Scientist: The target is a protein from the fungus Ambispora, listed as 5141_t:CDS:1, and this sequence may be only one of its domains. The binder is a nanobody. Both chains are numbered sequentially from their first residue.

Target: MTVLVKNTQRFLPIPKTLKRDLEKLLTLARFPDWDLGVHLAGNRYIRHLNNRYRNKAKPTDILSFPFTTVFSVFFFNALSPGILPHPETPDFRNLGDLVISVEYVKHWCKKHDQKFQKRLPVLCVHGICHLLGYDHETDVEWEEMKLREEEILDRFWAWKYN

Starting nanobody: QVQLQESGGGLVQAGGSLRLSCAASGNIENMDARGWYRQAPGKEREFVAGIFLLSTEYADSVKGRFTISRDNAKNTVYLQMNSLKPEDTAVYYCAAADMKTKKRYWGQGTQVTVSS

Here is the predicted structure of the unmutated complex.
Amino acid sequence: MTVLVKNTQRFLPIPKTLKRDLEKLLTLARFPDWDLGVHLAGNRYIRHLNNRYRNKAKPTDILSFPFTTVFSVFFFNALSPGILPHPETPDFRNLGDLVISVEYVKHWCKKHDQKFQKRLPVLCVHGICHLLGYDHETDVEWEEMKLREEEILDRFWAWKYN
Amino acid sequence: QVQLQESGGGLVQAGGSLRLSCAASGNIENMDARGWYRQAPGKEREFVAGIFLLSTEYADSVKGRFTISRDNAKNTVYLQMNSLKPEDTAVYYCAAADMKTKKRYWGQGTQVTVSS
């Protein structure tokens, strides 16, 4: 299992528990021991990616890059949302990458009077659900994703603070 | 247009190591997905390793022996090949992929020969 955290920003100190927390989130999402990359960056970098891959020349809080997207470039086989290659196929035990603009999230937290440490797991769960193929283009997809996120987060907060 | 240039191939004894490099230039805005393929005589070209952002993947035959890495400042991707075996003998091709169109682009290839 490899949760890789890369930090290239100085807007906020990053919680020392982040890697452990991400490993717990993956376990609660039913993907223990899967690889996940998390890049903590600023607005300039995430805007560049958002423009390059989403045609949106603006910063955002988080972008998700599913490994299945990379896999389809190198291999063939798209899978249904929420269904990844079976765990006994180790060649596909990689969820992909999350890129988070700490700069963006810092300003959002200030505006909404929320703590960064409380917001970050929410964004990570949201990102993980996107890596698993959940979407929110329809009302049904939105409700499925929201339910899954709430399940994971409720158990995470119980674990972390109880 | 994307240009990919491999270097670092050669002849090496079994158990040895080589490091391949692939410099990218030209119109590379969507080419963050990079990889290595190889083709032995009489065989089809096969995937060796790939990298996108922080994610890496390897063919089973090279896991634990080969490591892909990148230097974004130089637009260069590396393949460190350790514990080489004669069956690793092939032409190694650097690849880049357009993440929007899914089209792959190839370098000219570099020969790796592993002698017994």
């Amino acid at each position: 299992m490899t949760v890789l955290v890369k930090n290239t920003q100085r807007f906020l100190p990053i919680p020392k528990t982040l890697k452990r927390d991400l490993e717990k989130l993956l376990t609660l999402a039913r993907f223990p021991d899967w690889d996940l990359g998390v890049h903590l960056a600023g607005n300039r970098y995430i805007r560049h990616l958002n423009n390059r891959y989403r045609n949106k020349a603006k910063p955002t809080d988080i972008l998700s890059f599913p490994f299945t997207t990379v896999f389809s470039v190198f291999f063939f086989n798209a899978l249904s949302p929420g269904i990844l290659p079976h765990p006994e196929t180790p060649d596909f035990r990689n969820l992909g990458d999350l890129v988070i603009s700490v700069e963006y999230v810092k300003h959002w937290c200030k505006k909404h009077d929320q703590k960064f440490q409380k917001r970050l797991p929410v964004l990570c769960v949201h990102g993980i659900c996107h890596l698993l193929g959940y979407d929110h283009e329809t009302d049904v997809e939105w409700e499925e994703m929201k339910l899954r996120e709430e399940e994971i987060l409720d158990r995470f907060w119980a674990w972390k603070y109880n | 247009q994307v240009q990919l240039q491999e270097s670092g191939g050669g002849l090496v004894q079994a158990g040895g190591s080589l490091r391949l490099s692939c410099a990218a230039s030209g119109n590379i805005e969507n080419m963050d997905a990079r990889g290595w393929y190889r083709q032995a005589p009489g065989k089809e070209r096969e995937f060796v390793a790939g990298i996108f952002l922080l994610s890496t993947e390897y063919a089973d035959s090279v896991k634990g022996r080969f490591t892909i890495s990148r230097d974004n400042a130089k637009n260069t991707v590396y393949l460190q090949m350790n514990s080489l075996k004669p069956e690793d003998t092939a032409v190694y091709y650097c690849a880049a992929a357009d993440m929007k169109t899914k089209k792959r682009y190839w370098g000219q290839g570099t020969q790796v020969t592993v002698s017994s």

What does the site look like?

Colleague: Mostly greasy, with polar edges. One target helix offers F67, V70, F71, V73 and F74, and another offers R52 and Y53. Around them lie F65, N94 and D97. In the starting design, the binder's D32 forms a salt bridge with the target's R52, while F52, L53 and L54 in CDR2 supply greasy contacts. All of this, poses and affinity calls alike, is computed by structure prediction; none of it has been measured.

Scientist: Take the starting design as the parent. What does G35P/L53I/M99F do, with substitutions in CDR1, CDR2 and CDR3?

Colleague: Predicted affinity decreases. In the parent, L53 packs against the target's F65 and D97, M99 covers Y53, T69, V70 and V73, and G35 lies lightly against F74. The new design has no reliable modelled pose, so its contacts can't be read. Proline's stiffness at 35 may contribute, but the three changes can't be separated. The parent stays.

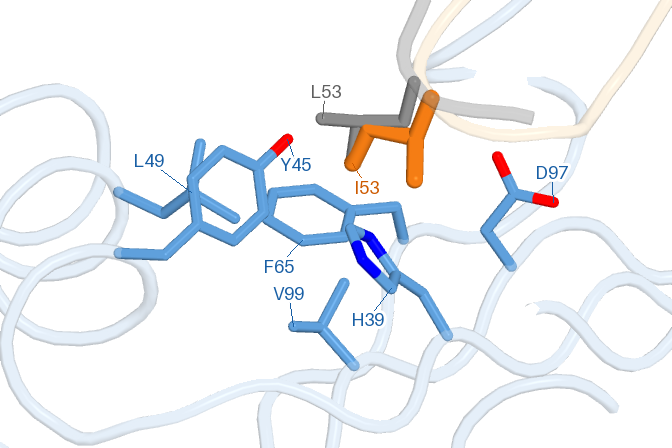
L53I in close-up, with the old side chain gray, the new one orange and target residues including F65 and D97 blue. Dashes in these pictures mark polar contacts in a single prediction; the text counts only contacts that most of the models share.

Scientist: And N30L/S55R/R104K, again one substitution per CDR?

Colleague: Predicted affinity decreases here too, and the parent is kept. S55 is the best-connected of the three: its side chain hydrogen-bonds to the target's N94 and D97, and its backbone also bonds to D97. N30 and R104 make only light contacts. The replacement pose is unreliable, but a long arginine probably can't stand in for a small serine.

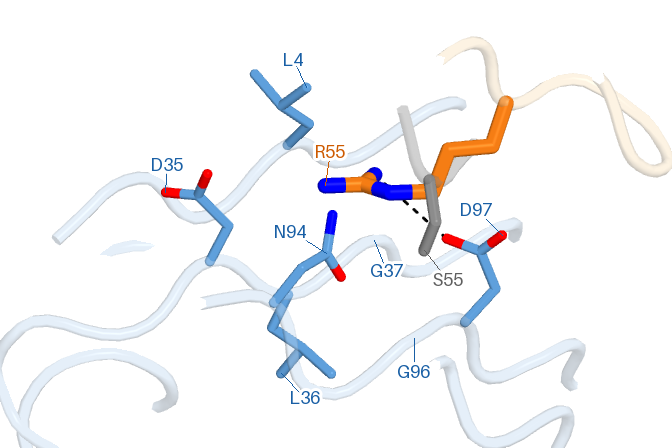
S55R in close-up, with target residues including N94 and D97.

Scientist: How does E29D/M99E fare, in CDR1 and CDR3?

Colleague: Predicted affinity is roughly unchanged, so the parent remains. That is surprising on contacts alone. The backbone hydrogen bond from position 29 to the target's R52 disappears, and E99 only grazes Y53 and V73 where methionine had packed on Y53, T69, V70 and V73. The contacts don't explain why these losses cost so little.

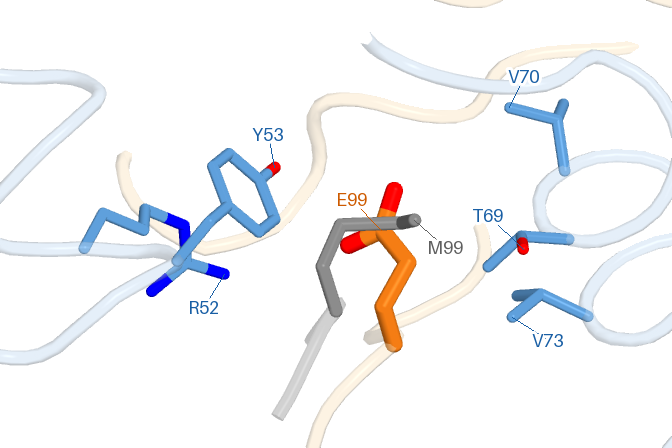
M99E in close-up, with target residues including Y53, V70 and V73.

Scientist: What about A33Y/L53V/S55I, one substitution in CDR1 and two in CDR2?

Colleague: Predicted affinity decreases, and the parent holds. A33 sits lightly by the target's V73 and F74, L53 packs on F65 and D97, and S55 hydrogen-bonds to N94 and D97. No trustworthy pose emerges for the new design. One likely factor is that isoleucine's side chain cannot make serine's hydrogen bonds, though the other two changes may matter as well.

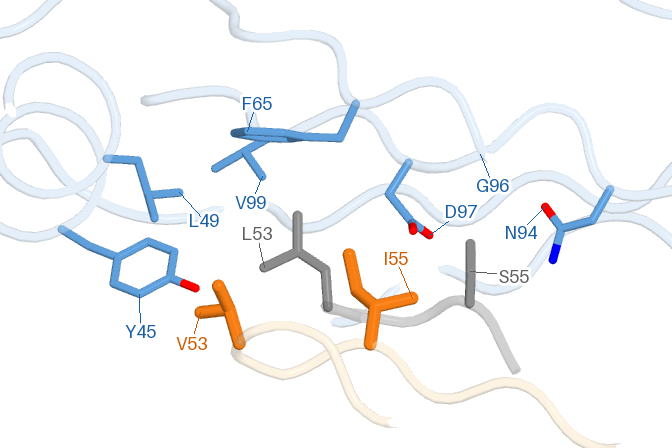
L53V and S55I in close-up, with target residues including F65, N94 and D97.

Scientist: A33L/K100Q, in CDR1 and CDR3?

Colleague: Predicted affinity increases greatly, and this design becomes the parent. Where alanine made only light contact, L33 packs on the target's V70, F71 and F74. Q100 gives up the lysine's hydrogen bond to N55 and rests lightly near R52 and N55. Nearby, S55 now reaches F71, while A95 and R104 pack on F74. A larger greasy side chain suits this greasy patch, which plausibly helps, but the pair isn't separated.

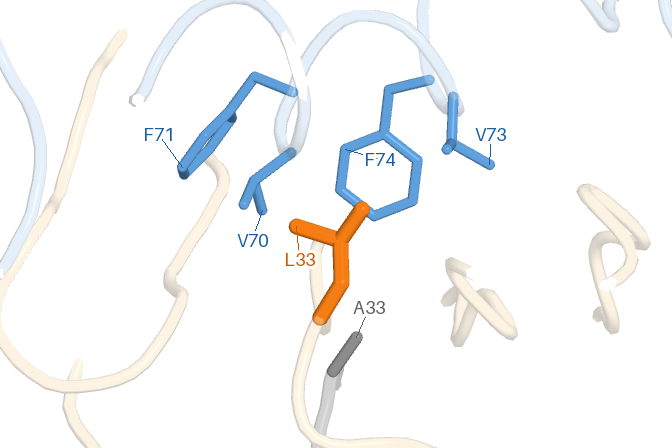
A33L in close-up, with target residues V70, F71, V73 and F74.

Scientist: From that parent, M99V/K102Q, both in CDR3?

Colleague: Predicted affinity stays about the same, so the parent is unchanged. M99 packs on the target's Y53 and V70; the shorter valine keeps only V70. Q102 packs on V73, which K102 merely grazed, and F52 picks up Y53. The small loss and small gains may roughly cancel.

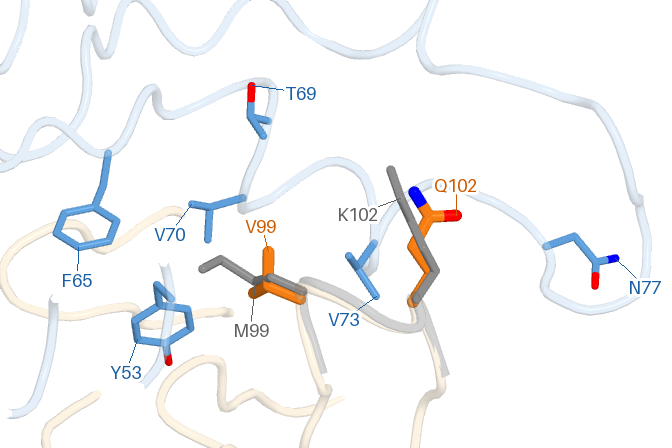
M99V and K102Q in close-up, with target residues including Y53, V70 and V73.

Scientist: L33M/F52T/R104Y, one in each CDR?

Colleague: Predicted affinity drops sharply, and the modelled pose shifts. The parent stays. F52 had packed on the target's F65, V70 and F71; T52 touches F67 and hydrogen-bonds to D97. M33 trades V70 and F74 for F67, keeping F71. Y104 packs on V70, V73 and F74 but lacks the arginine side chain's hydrogen bond to the backbone of F74. Losing a large aromatic at 52 is a plausible contributor, not a proven one.

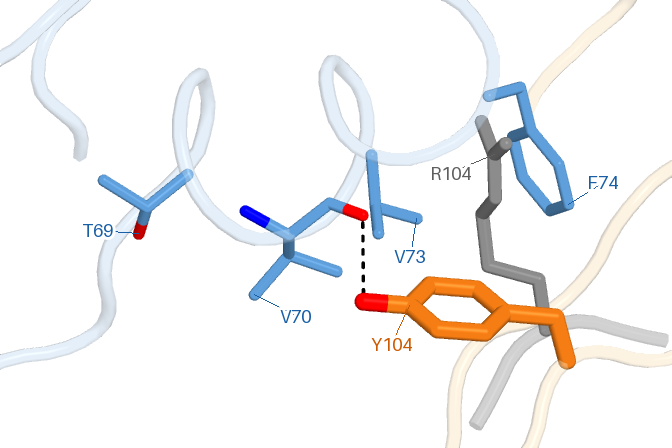
R104Y in close-up, with the old binder laid onto the new pose and target residues T69, V70, V73 and F74.

Scientist: L33R/S55A, in CDR1 and CDR2?

Colleague: A large decrease in predicted affinity; the parent is retained. L33 packs on the target's V70, F71 and F74, and S55 hydrogen-bonds to D97 through both side chain and backbone. The new pose can't be relied on. Arginine probably suits a greasy patch poorly, and alanine's side chain can't hydrogen-bond, but either change could dominate.

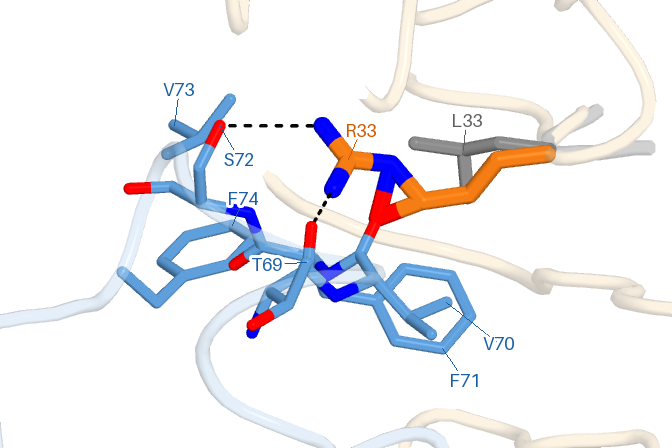
L33R in close-up, with target residues including V70, F71 and F74.

Scientist: R34Y/E57M/M99D, again spread over the three CDRs?

Colleague: Predicted affinity decreases, leaving the parent in place. E57 hydrogen-bonds to the target's N94 and packs on F67 and F92, with D35's like charge nearby. M57 swaps that for packing on F67, F71, F75 and F92. D99 keeps Y53 but loses V70, and position 34 still only brushes F74. Elsewhere, D32 loses its packing on Y53 and L33 its packing on V70. A charged aspartate among greasy neighbors may hurt, although M99E was tolerated earlier.

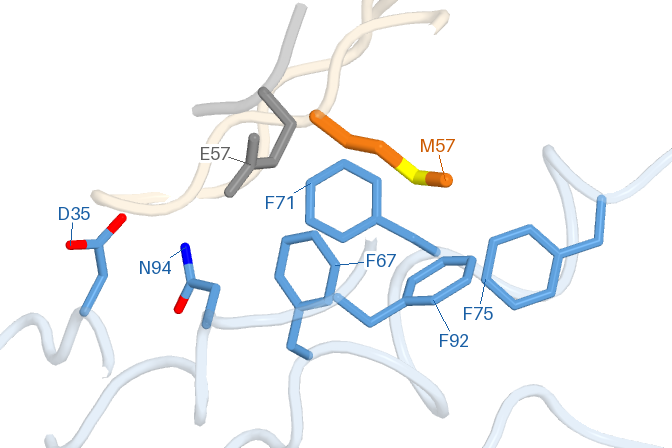
E57M in close-up, with target residues including F67, F71, F92 and N94.

Scientist: L33E/R34Y/E57F, two in CDR1 and one in CDR2?

Colleague: Predicted affinity falls sharply, and the parent survives. L33 fills the patch made by the target's V70, F71 and F74, while E57 contacts F67, F92 and N94. The model gives no dependable new pose. Negative charge at 33 is a reasonable suspect, since that surface offers greasy side chains, but the trio can't be untangled.

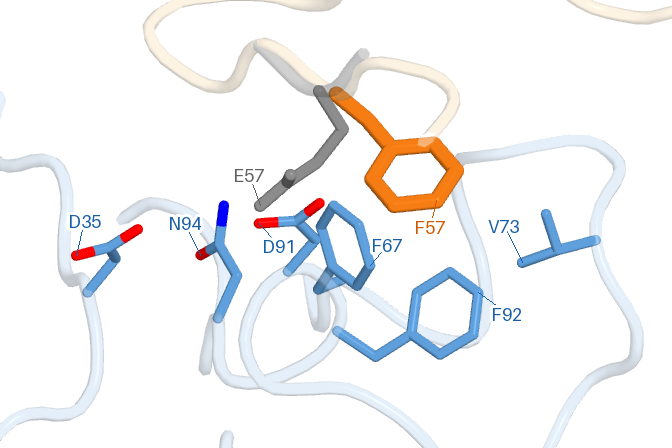
E57F in close-up, with target residues including F67, F92 and N94.

Scientist: G35E/R104M, in CDR1 and CDR3?

Colleague: Predicted affinity decreases greatly, so the parent carries on. R104 packs on the target's V73, F74 and I83, and its side chain hydrogen-bonds to the backbone of F74. Methionine cannot replace that bond. G35 only skims F74, where glutamate would add bulk and charge. Either could be responsible, and without a reliable pose the contacts don't decide.

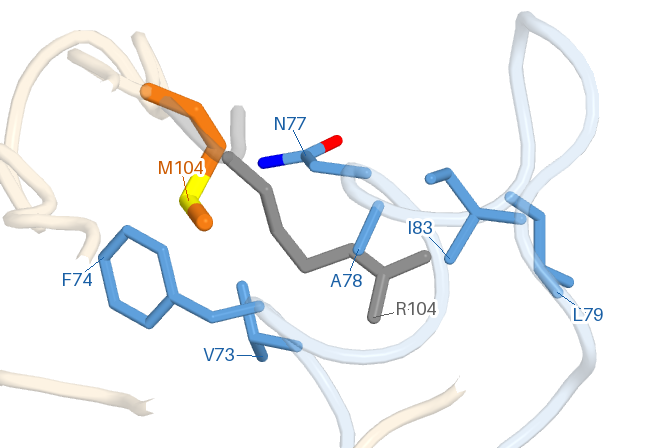
R104M in close-up, with target residues including V73, F74 and I83.

Scientist: M99W alone, in CDR3?

Colleague: Predicted affinity increases greatly, and this design is the new parent. As a lone substitution, it earns the credit. M99 packed on the target's Y53 and V70; W99 covers those plus F65 and T69. F52 and Q100 also gain contact with Y53, while R104 loses its hydrogen bond and packing at F74. The broad aromatic ring likely covers more of this greasy surface.

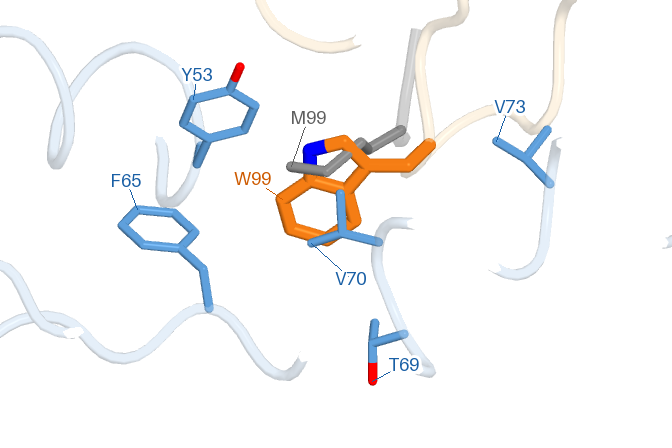
M99W in close-up, with target residues Y53, F65, T69, V70 and V73.

Scientist: On that parent, L33R/F52H, in CDR1 and CDR2?

Colleague: Predicted affinity drops sharply, and the parent is kept. L33 packs on the target's V70, F71 and F74; F52 packs on Y53, F65, V70 and F71. Both replacements are more polar, which probably suits these surroundings badly. The pose is too uncertain to show what each one does.

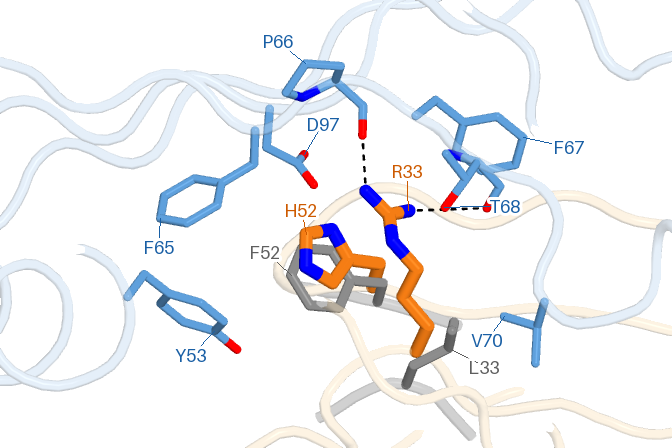
L33R and F52H in close-up, with target residues including Y53, F65 and V70.

Scientist: E57L/W99F/R104L, one in CDR2 and two in CDR3?

Colleague: Predicted affinity increases, and this design takes over as the parent. L57 packs on the target's F67, F71, F75, P90 and F92, giving up E57's hydrogen bond to N94 but also its like charge near D35. F99 keeps Y53, T69 and V70 and loses F65. L104 packs on V73 and F74, where R104 had only V73. More greasy contact at 57 and 104 may outweigh the losses, but the three arrive together.

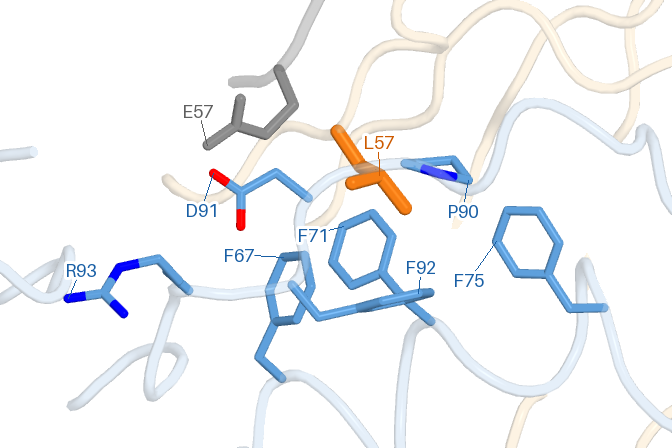
E57L in close-up, with target residues including F67, F71, F75, P90 and F92.

Scientist: S55H/K102Y, in CDR2 and CDR3?

Colleague: Predicted affinity decreases; the parent stands. H55 still hydrogen-bonds to the target's N94 and D97 and touches more residues, including L36 and G96, but the backbone bond to D97 is gone. Y102 moves from N77 to V73, and F99 loses T69. Histidine's extra bulk may disturb a spot that suits serine, though K102Y could share the blame.

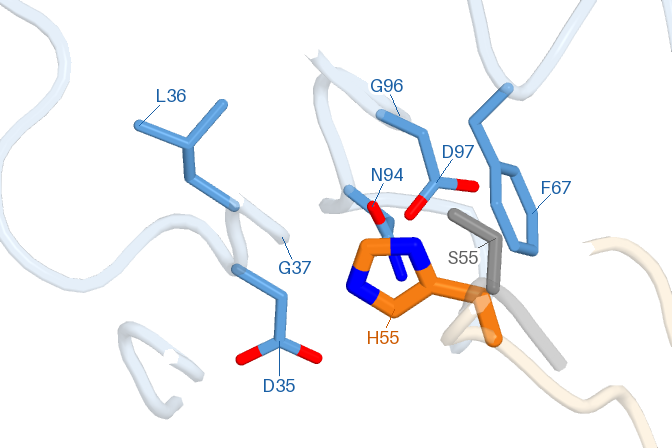
S55H in close-up, with target residues including L36, N94, G96 and D97.

Scientist: S55E alone, in CDR2?

Colleague: Predicted affinity decreases, and here the substitution stands alone. The parent remains. E55 hydrogen-bonds to the target's N94 and the backbone of G37, but both hydrogen bonds to D97 are lost. Two negative charges now sit close together, and their repulsion is the likely cost.

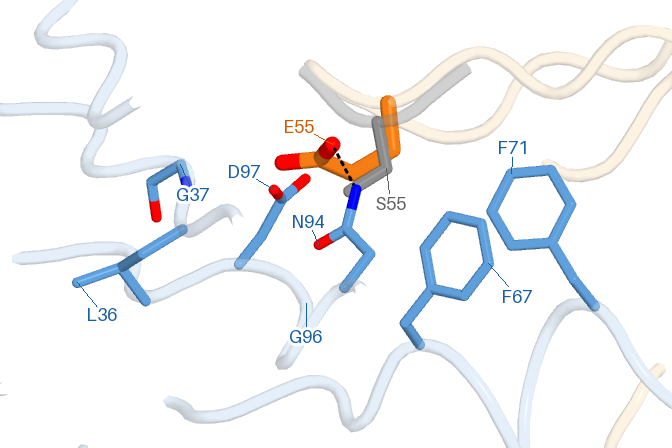
S55E in close-up, with target residues including G37, N94 and D97.

Scientist: Which design is best overall, then?

Colleague: The parent carrying A33L/E57L/M99F/K100Q/R104L relative to the start. Its predicted affinity is greatly increased over the starting design, with a confidently modelled interface.

Final nanobody: QVQLQESGGGLVQAGGSLRLSCAASGNIENMDLRGWYRQAPGKEREFVAGIFLLSTLYADSVKGRFTISRDNAKNTVYLQMNSLKPEDTAVYYCAAADFQTKKLYWGQGTQVTVSS

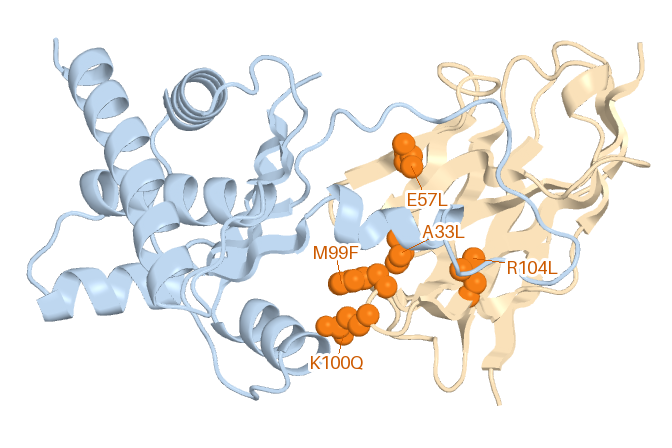
The whole final complex, with the target pale blue, the binder pale orange and the side chains that differ from the start shown as orange spheres.

Scientist: What does this target want from a binder?

Colleague: The predictions favor a greasy core with a few well-placed polar contacts. At 33, they favor leucine against the target's V70, F71 and F74; designs with tyrosine, methionine, arginine or glutamate there all lose, though always alongside other changes. At 99, a large aromatic looks best: tryptophan wins alone, and phenylalanine sits in the final design, although it also appears in a losing trio from the start. Keep F52 by Y53, F65, V70 and F71, since threonine and histidine appear only in losing designs.

Position 55 favors a small, hydrogen-bonding serine facing N94 and D97. Every replacement there loses, and glutamate does so by itself, so avoid negative charge beside D97. Leucine at 57 and 104 is promising but unproven, because both arrive together, and methionine at either position appears only in losing designs. D32's salt bridge with R52 persists in the final design and seems worth keeping, though no substitution tests it. Above all, avoid placing charge against the greasy helix at 33.